The target is a DUF3158 family protein from Gammaproteobacteria.

Target sequence: MLAQAGTYPFRLLPIQLAQQTTGAGTVFLRWRRQDRSAMGVALWQELMESPATPDTLIDDLFAMEVQRVVLNMQISLLHTLGRQAVDCASKLDQAHAVYQRRSGTAASQPGSNGAAHT

Starting nanobody, numbered sequentially along its chain: QVQLAETGGGLVQPGGARTLSCAASESISNFYAMGWYRQAPGKPRELVAEIFDDGDTRYGDSLKGRFTISRDNAANTVNLQMNNLAPEDTALYYCNAEDLTGIIHQDYWGQGTQVTVSS

The two are predicted to dock like this:
Amino acid sequence: MLAQAGTYPFRLLPIQLAQQTTGAGTVFLRWRRQDRSAMGVALWQELMESPATPDTLIDDLFAMEVQRVVLNMQISLLHTLGRQAVDCASKLDQAHAVYQRRSGTAASQPGSNGAAHT
Amino acid sequence: QVQLAETGGGLVQPGGARTLSCAASESISNFYAMGWYRQAPGKPRELVAEIFDDGDTRYGDSLKGRFTISRDNAANTVNLQMNNLAPEDTALYYCNAEDLTGIIHQDYWGQGTQVTVSS
Repeated sequence: MLAQAGTYPFRLLPIQLAQQTTGAGTVFLRWRRQDRSAMGVALWQELMESPATPDTLIDDLFAMEVQRVVLNMQISLLHTLGRQAVDCASKLDQAHAVYQRRSGTAASQPGSNGAAHT
Repeated sequence: QVQLAETGGGLVQPGGARTLSCAASESISNFYAMGWYRQAPGKPRELVAEIFDDGDTRYGDSLKGRFTISRDNAANTVNLQMNNLAPEDTALYYCNAEDLTGIIHQDYWGQGTQVTVSS
């Protein structure tokens, strides 16, 4: 399945993998019916369990579900990494602010009337 | 960001005809498919028609051959010709465009245009 988009017409499959965006802006993959009337892994399970589903499709449908699970895990990890990077930057900003207050207070106390002119 | 704009909605008498048009912010030839969906109050959204990049078409089960989808490459629109309209065709009609990357589908939706068939 994964290598074969041009070999199997996607129009013949009754369900599709589709990108979804959560309210939090996280993207993930979800099964949906071609006509968009329903969503969820139950669609895949019903298709796999139906005696009407041709045996020749079963390996491909399984490979697609494996890909959905693996890709969703990878997406979740990348989102977590991004959030941690933002948190790290925030902590570094705070540290710089503390450092600048200590250093800036010392630097701003020289003879500010230009006494250091030489 | 893909933007879709529907036109052609409005009030129509039973037995009448109407053409809906969907204009896209980019070339319609870039999409795997474009189509029309509709939603009447209190009902789920349903497929009306799709047209694919090779010109193949698909229609929802409830339309009884009364509707025709087509591309107009010169106008950069996808059009839905609706004939013999009945009160059950009253709905908000949405344009859809679909990208396919590998095995993964991504949809874009218009704001919708209301079609009302007077009783």

All structures and changes in binding described here are computed predictions, not measurements.

## Design 1

The nanobody receives D53->G/N96->R/L100->F. Its D53 in CDR2 forms a salt bridge with target R11, while in CDR3, N96 grazes target R36 and L100 rests on target F10. How does this variant bind compared with the parent sequence, the best so far?

It is predicted to bind far more weakly, with no reliable pose. Losing an acid near one arginine and adding a positive charge near another may both hurt.

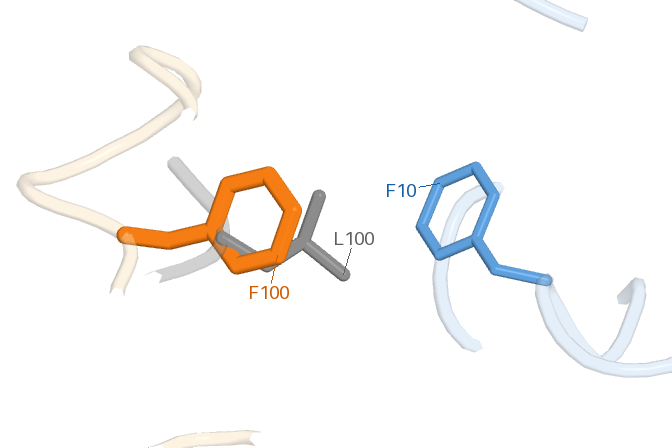
L100->F near target F10, overlaid on the parent pose, with the old side chain gray, the new one orange and target residues blue. The close-ups each come from a single predicted structure, whose polar contacts are dashed; the text follows the consensus of the predictions, so the two can differ.

## Design 2

D56->S/I104->L/D107->S changes two acids and a hydrophobic residue. Binder D56 pairs with target R11, I104 contacts target L29, and D107 bridges target R32 and R36. Is the change neutral for binding?

No, it is predicted to be highly detrimental, and the complex cannot be modelled with confidence. Serine cannot form salt bridges, a loss that may matter most at 107, between two arginines.

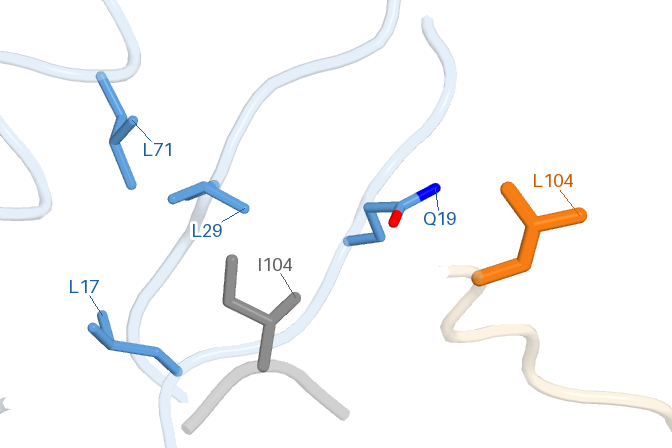
I104->L overlaid on the parent pose, with target L17, Q19, L29 and L71.

## Design 3

Binder D56 pairs with target R11, and E98 in CDR3 with target R32 and R36. What happens to affinity with D56->P/E98->R?

Predicted affinity falls steeply, and no dependable pose emerges. An arginine facing two target arginines probably brings repulsion, though the proline could also contribute.

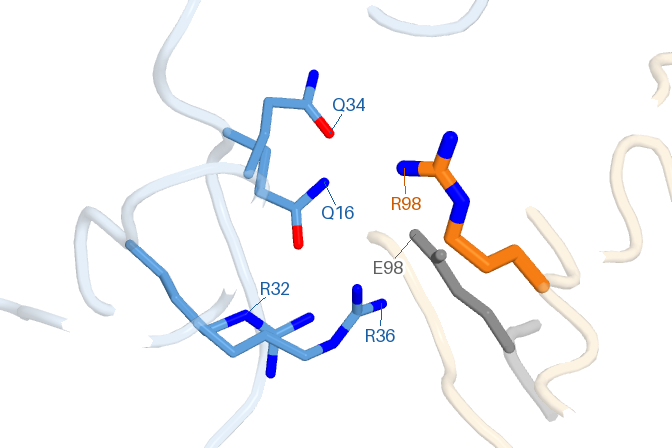
E98->R with target Q16, R32, Q34 and R36.

## Design 4

Binder D54 forms a salt bridge with target R11, L100 lies against target F10, and G102 just reaches that same ring. Would dropping D54->K/L100->Y/G102->D from the panel mean missing a better binder?

No, predicted binding declines sharply, leaving the pose uncertain. Lysine may repel target R11, and the two larger CDR3 side chains may crowd target F10.

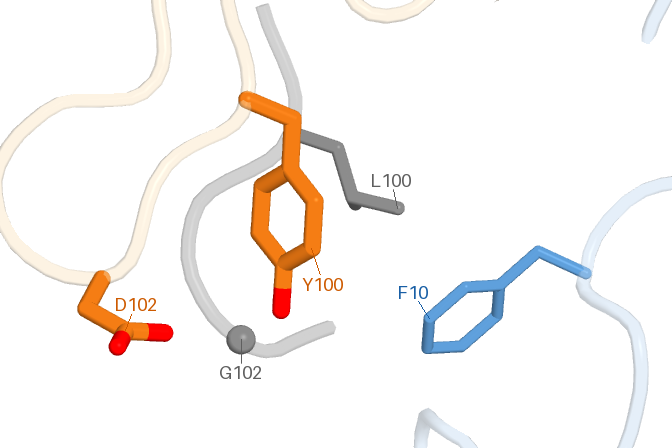
L100->Y and G102->D overlaid on the parent pose, with target F10.

## Design 5

Binder F52 leans on target R11, D53 pairs with its charge, and N96 brushes target R36. How does F52->W/D53->E/N96->K bind relative to the parent sequence?

Modelled binding is much weaker, without a trustworthy pose. The first two replacements keep their chemistry but add bulk, while lysine may be unwelcome beside target R36.

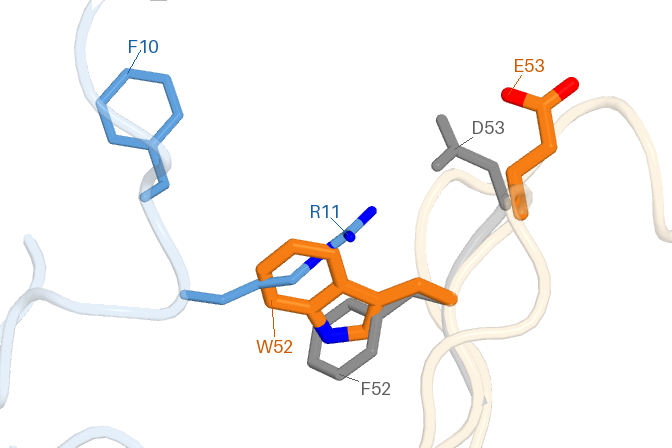
D53->E and F52->W overlaid on the parent pose, with target F10 and R11.

## Design 6

Binder E98 bridges target R32 and R36, and G102 sits at the edge of target F10. Is E98->I/G102->Q a neutral change?

No, it is expected to harm binding severely, and no credible complex results. Isoleucine offers no hydrogen bonds to this polar patch, and the loop may need glycine's flexibility at 102.

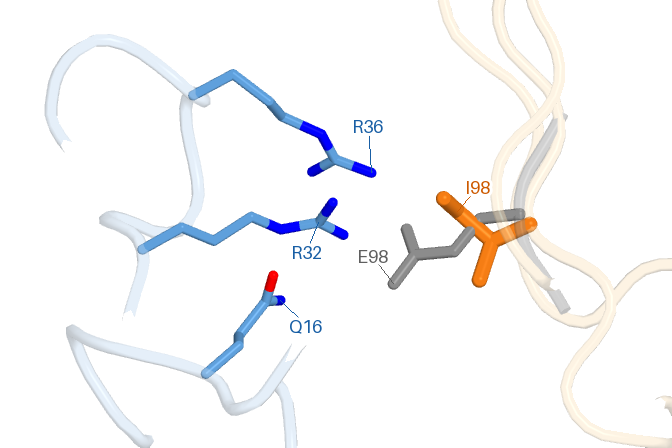
E98->I overlaid on the parent pose, with target Q16, R32 and R36.

## Design 7

Binder Y32 in CDR1 lightly touches target F10 and R11. Binder E50 pairs with target R36, and D107 with both R32 and R36. What does Y32->R/E50->R/D107->S do to affinity?

Computed affinity drops heavily, and the pose is unresolved. Adding two positive charges and removing two negative ones probably suits this arginine-rich surface poorly.

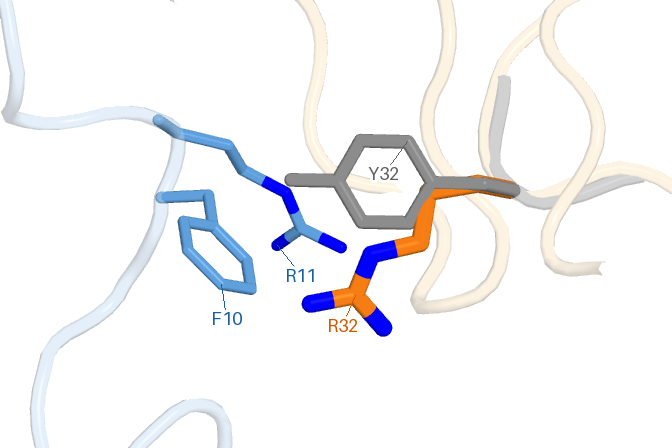
Y32->R overlaid on the parent pose, with target F10 and R11.

## Design 8

Binder M34 has no lasting target contact, and E98 bridges target R32 and R36. Binder H105 lies along target Q16, L17 and A18, with backbone hydrogen bonds to L17 and Q19. Would leaving out M34->I/E98->Q/H105->F cost us a better binder?

Yes, it is predicted to bind better and becomes the parent sequence. Binder F105 keeps the backbone bonds and lies against target F10, Q16 and A18. Binder Q98 hydrogen-bonds to target Q16 and rests on R36, which gains a hydrogen bond from binder N96, while I34 makes no steady contact. Added aromatic packing may help, though no replacement is tested alone. Position 98 evidently does not require an acid.

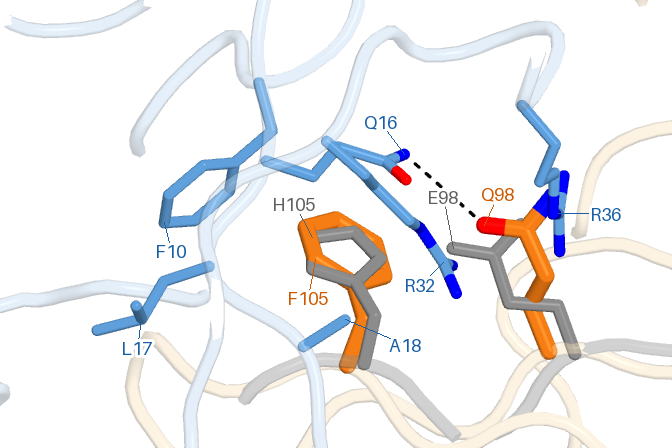
H105->F and E98->Q with target F10, Q16, L17, A18, R32 and R36.

## Design 9

Binder D53 pairs with target R11, and I103 nestles among target F10, L17, M64 and Q67. How does D53->R/I103->P compare with the new parent sequence?

It is predicted to bind far less tightly, with no convincing pose. Arginine may repel target R11, while proline may distort CDR3 and cover less of the hydrophobic patch.

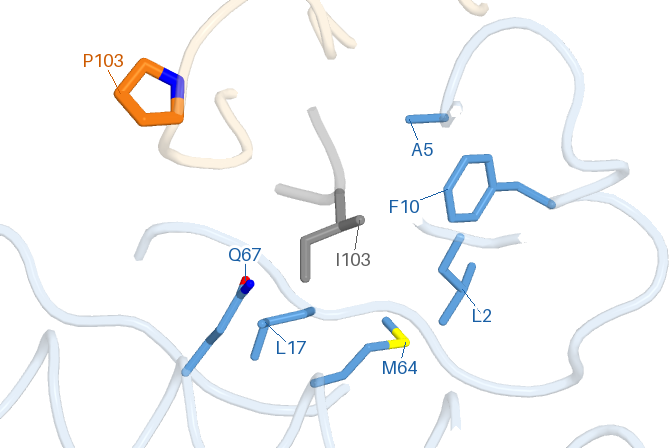
I103->P overlaid on the parent pose, with target L2, A5, F10, L17, M64 and Q67.

## Design 10

Binder Q98 hydrogen-bonds to target Q16 and contacts R36, L100 meets target F10, and Q106 lies against target Q19. Is Q98->A/L100->S/Q106->E neutral?

No, the predicted damage is large, and the binder's placement is unreliable. Shortening 98 and 100 plausibly sacrifices both a hydrogen bond and hydrophobic packing.

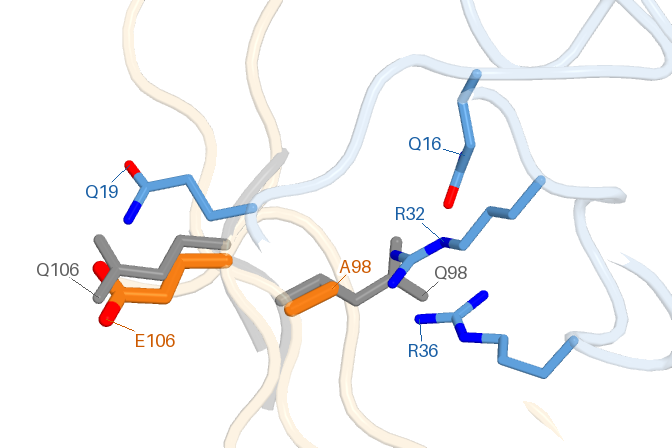
Q98->A and Q106->E with target Q16, Q19, R32 and R36.

## Design 11

Binder F52 and D53 engage target R11 through packing and charge, respectively, and L100 contacts target F10. Where does affinity go with F52->V/D53->N/L100->F?

Predicted affinity falls a long way, and no firm pose is found. Valine may be too short to support target R11, and phenylalanine too bulky at 100.

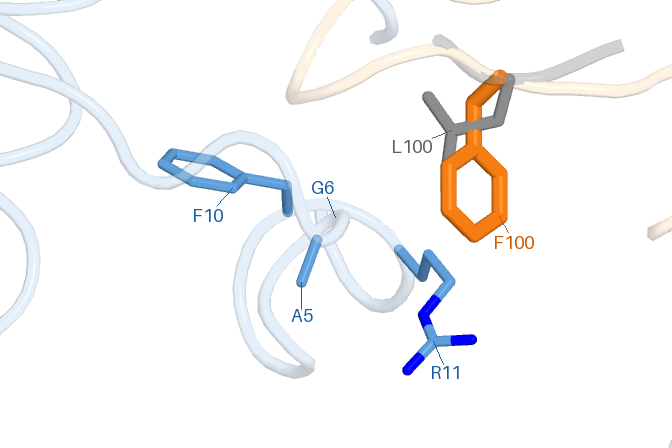
L100->F with target A5, G6, F10 and R11.

## Design 12

Binder D56 now only skims target R11, D99 has no steady partner, and I103 contacts target F10, L17, M64 and Q67. Would skipping D56->A/D99->L/I103->W mean overlooking a better binder?

Yes, predicted binding improves, and this becomes the parent sequence. Binder W103 sits against target F10, A63 and M64. Binder A56 still skims target R11, L99 has no steady contact, and Q98 stops packing against target R36. The broad tryptophan ring may suit this hydrophobic patch, although its effect cannot be separated from the other two replacements.

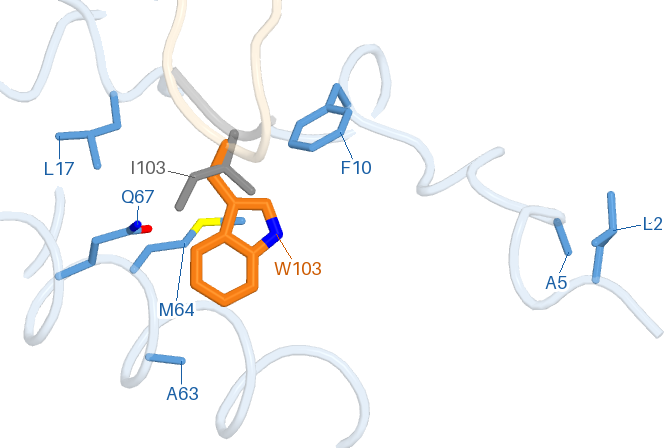
I103->W with target L2, A5, F10, L17, A63, M64 and Q67.

## Design 13

Binder A56 is in slight contact with target R11, and D107 bridges target R32 and R36. How does A56->P/D107->E bind compared with the parent sequence?

It is predicted to bind more weakly. Yet binder E107 keeps both salt bridges, P56 packs against target R11, and Q98 gains a hydrogen bond to target R32. The contacts do not explain the decline.

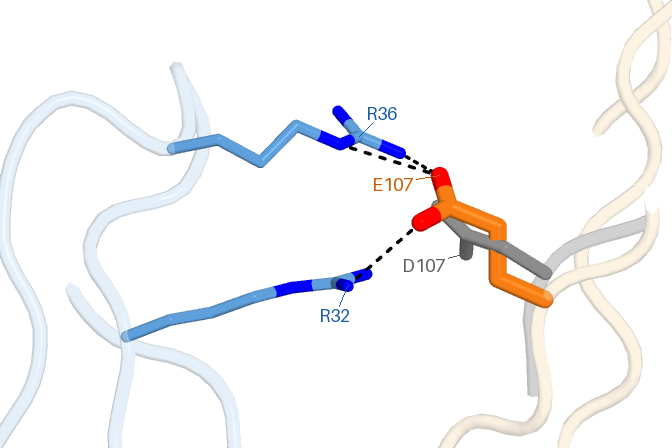
D107->E with target R32 and R36.

## Design 14

Binder Y32 now rests on target F10 and R11 and hydrogen-bonds to the R11 backbone. Binder F52 also contacts target R11, and D107 pairs with target R32 and R36. Does Y32->L/F52->E/D107->P leave binding unchanged?

No, modelled binding suffers greatly, and the pose is in doubt. Losing two aromatic rings and a doubly bridging acid probably outweighs any attraction between the new glutamate and target R11.

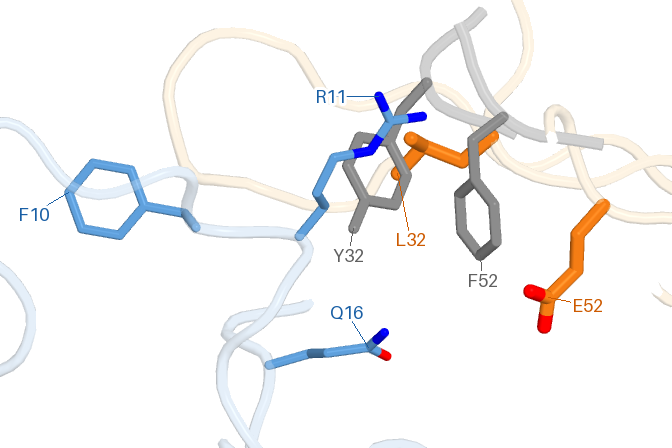
Y32->L and F52->E with target F10, R11 and Q16.

## Design 15

Binder Y32, L100 and F105 all touch target F10. Y32 also engages target R11, and F105 lies along the target's Q16 to Q19 strand. How does affinity respond to Y32->A/L100->G/F105->L?

Predicted affinity falls. All three positions lose target F10: A32 meets target G6, G100 grazes target A5, and L105 contacts both while keeping its hold on the strand. Binder G102 gains a backbone bond to target A5 and I104 reaches target L17, but Q98 loses its bond to target Q16. The new contacts apparently cannot replace the packing around target F10.

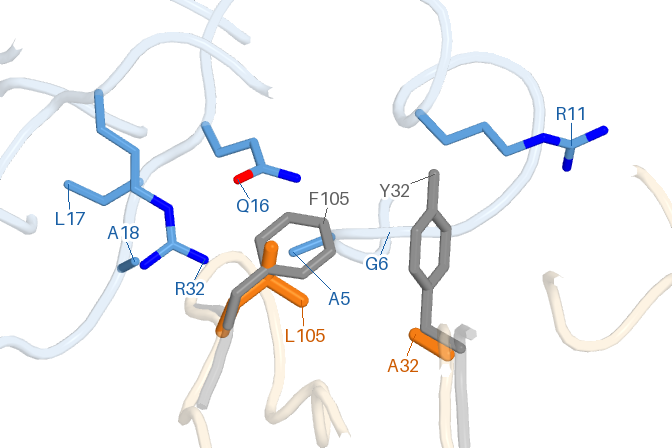
F105->L and Y32->A with target A5, G6, R11, Q16, L17, A18 and R32.

## Design 16

Binder Y32 contacts target F10 and R11, including a hydrogen bond to the R11 backbone, and G102 brushes target F10. Would setting aside Y32->L/G102->P lose a better binder?

No, predicted binding is much poorer, with no secure pose. Leucine lacks tyrosine's ring and hydroxyl, and proline may forbid a loop shape that glycine allows.

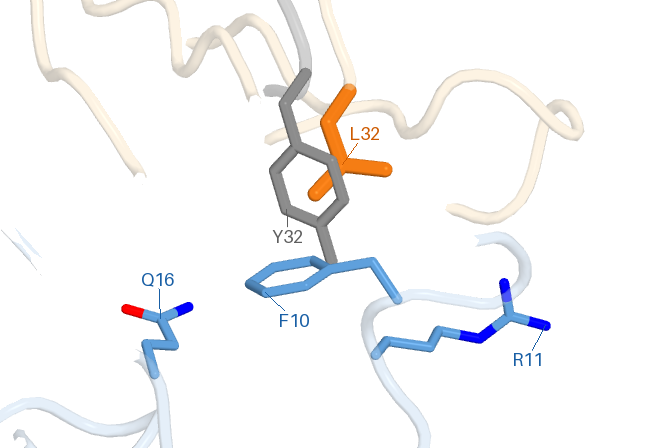
Y32->L with target F10, R11 and Q16.

## Design 17

Binder N96 grazes target R36, and Q98 hydrogen-bonds to target Q16. Binder F105 contacts target F10, Q16 and A18 and pairs with the strand backbone. How does N96->D/Q98->W/F105->I bind relative to the parent sequence?

Computed binding is weaker. Binder D96 gains a salt bridge to target R36, W109 also contacts that arginine, and I104 reaches target L17. However, W98 only packs against target Q16, and I105 keeps the strand but loses target F10. The missing hydrogen bond and ring contact may outweigh the gains.

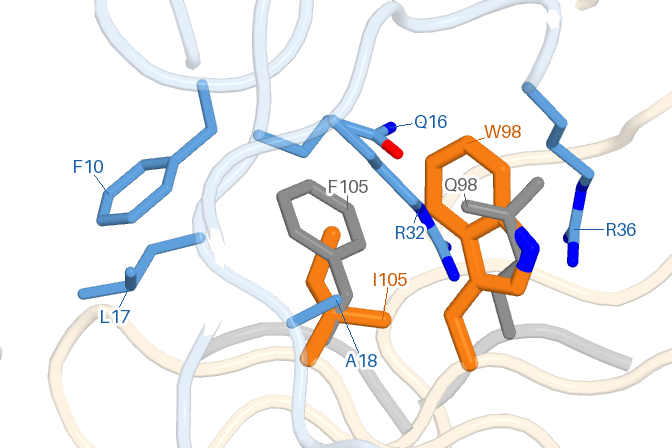
F105->I and Q98->W with target F10, Q16, L17, A18, R32 and R36.

## Design 18

Binder D53 no longer has a steady target contact, while L100 still lies against target F10. Is D53->N/L100->V neutral for binding?

No, it is predicted to be beneficial and becomes the parent sequence. Binder V100 keeps target F10, N53 just reaches target A5, and Q98 gains a hydrogen bond to target R32. Valine may fit more neatly, and an unpaired charge may be dispensable, but either replacement could account for the gain.

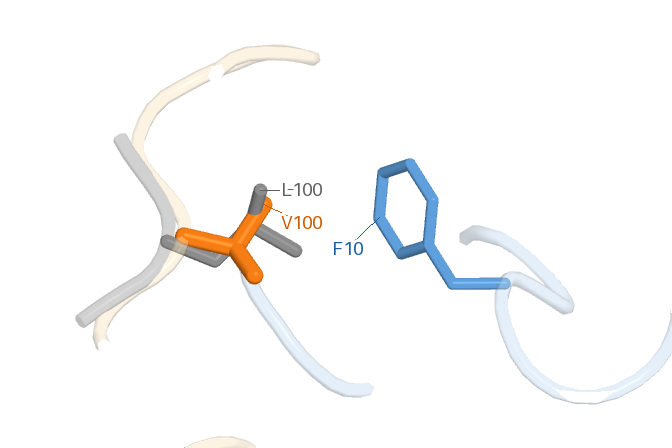
L100->V with target F10.

## Design 19

Binder F31 in CDR1 makes no steady target contact, and D54 forms a salt bridge with target R11. What happens to affinity with F31->A/D54->S?

Predicted affinity falls. Neither new residue holds the target. Binder W103 gains target Q67, but F52 loses target R11, and Y32 and F105 lose target F10. The salt bridge may help organize this corner of the interface, or F31 may support it indirectly.

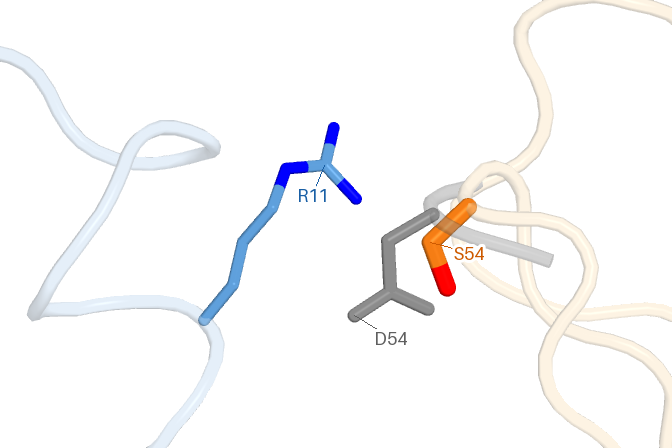
D54->S with target R11.

## What the predictions favor

The best sequence is design 18, which carries M34->I/D53->N/D56->A/E98->Q/D99->L/L100->V/I103->W/H105->F. It has a confidently modelled interface and is predicted to bind far better than the starting nanobody.

Final sequence: QVQLAETGGGLVQPGGARTLSCAASESISNFYAIGWYRQAPGKPRELVAEIFNDGATRYGDSLKGRFTISRDNAANTVNLQMNNLAPEDTALYYCNAQLVTGWIFQDYWGQGTQVTVSS

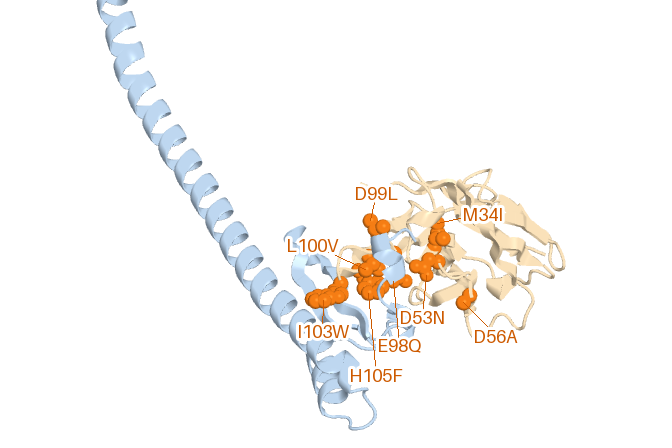
The final complex, with the target pale blue, the binder pale orange and side chains that differ from the start as orange spheres.

Because replacements come in groups, preferences at single positions are inferences. The predictions favor surrounding target F10 with binder aromatics at 32, 103 and 105 and a compact aliphatic side chain at 100. Binder W103 extends this packing to target A63 and M64. Alongside it, I104 meets target L29, Q106 meets target Q19, and the backbone of 105 pairs with target L17 and Q19.

At the target's arginines, the predictions favor a few well-placed acids supported by neutral residues. Binder D54 pairs with target R11, flanked by Y32 and F52. Binder D107 bridges target R32 and R36, with hydrogen bonds from Q98 to R32 and from Y37 and N96 to R36. The original acids at 53, 56, 98 and 99 can go.

The predictions argue against adding positive charges near those arginines, removing the aromatic rings around target F10 and R11, placing a ring or a very small residue at binder position 100, replacing G102, or introducing proline into CDR3.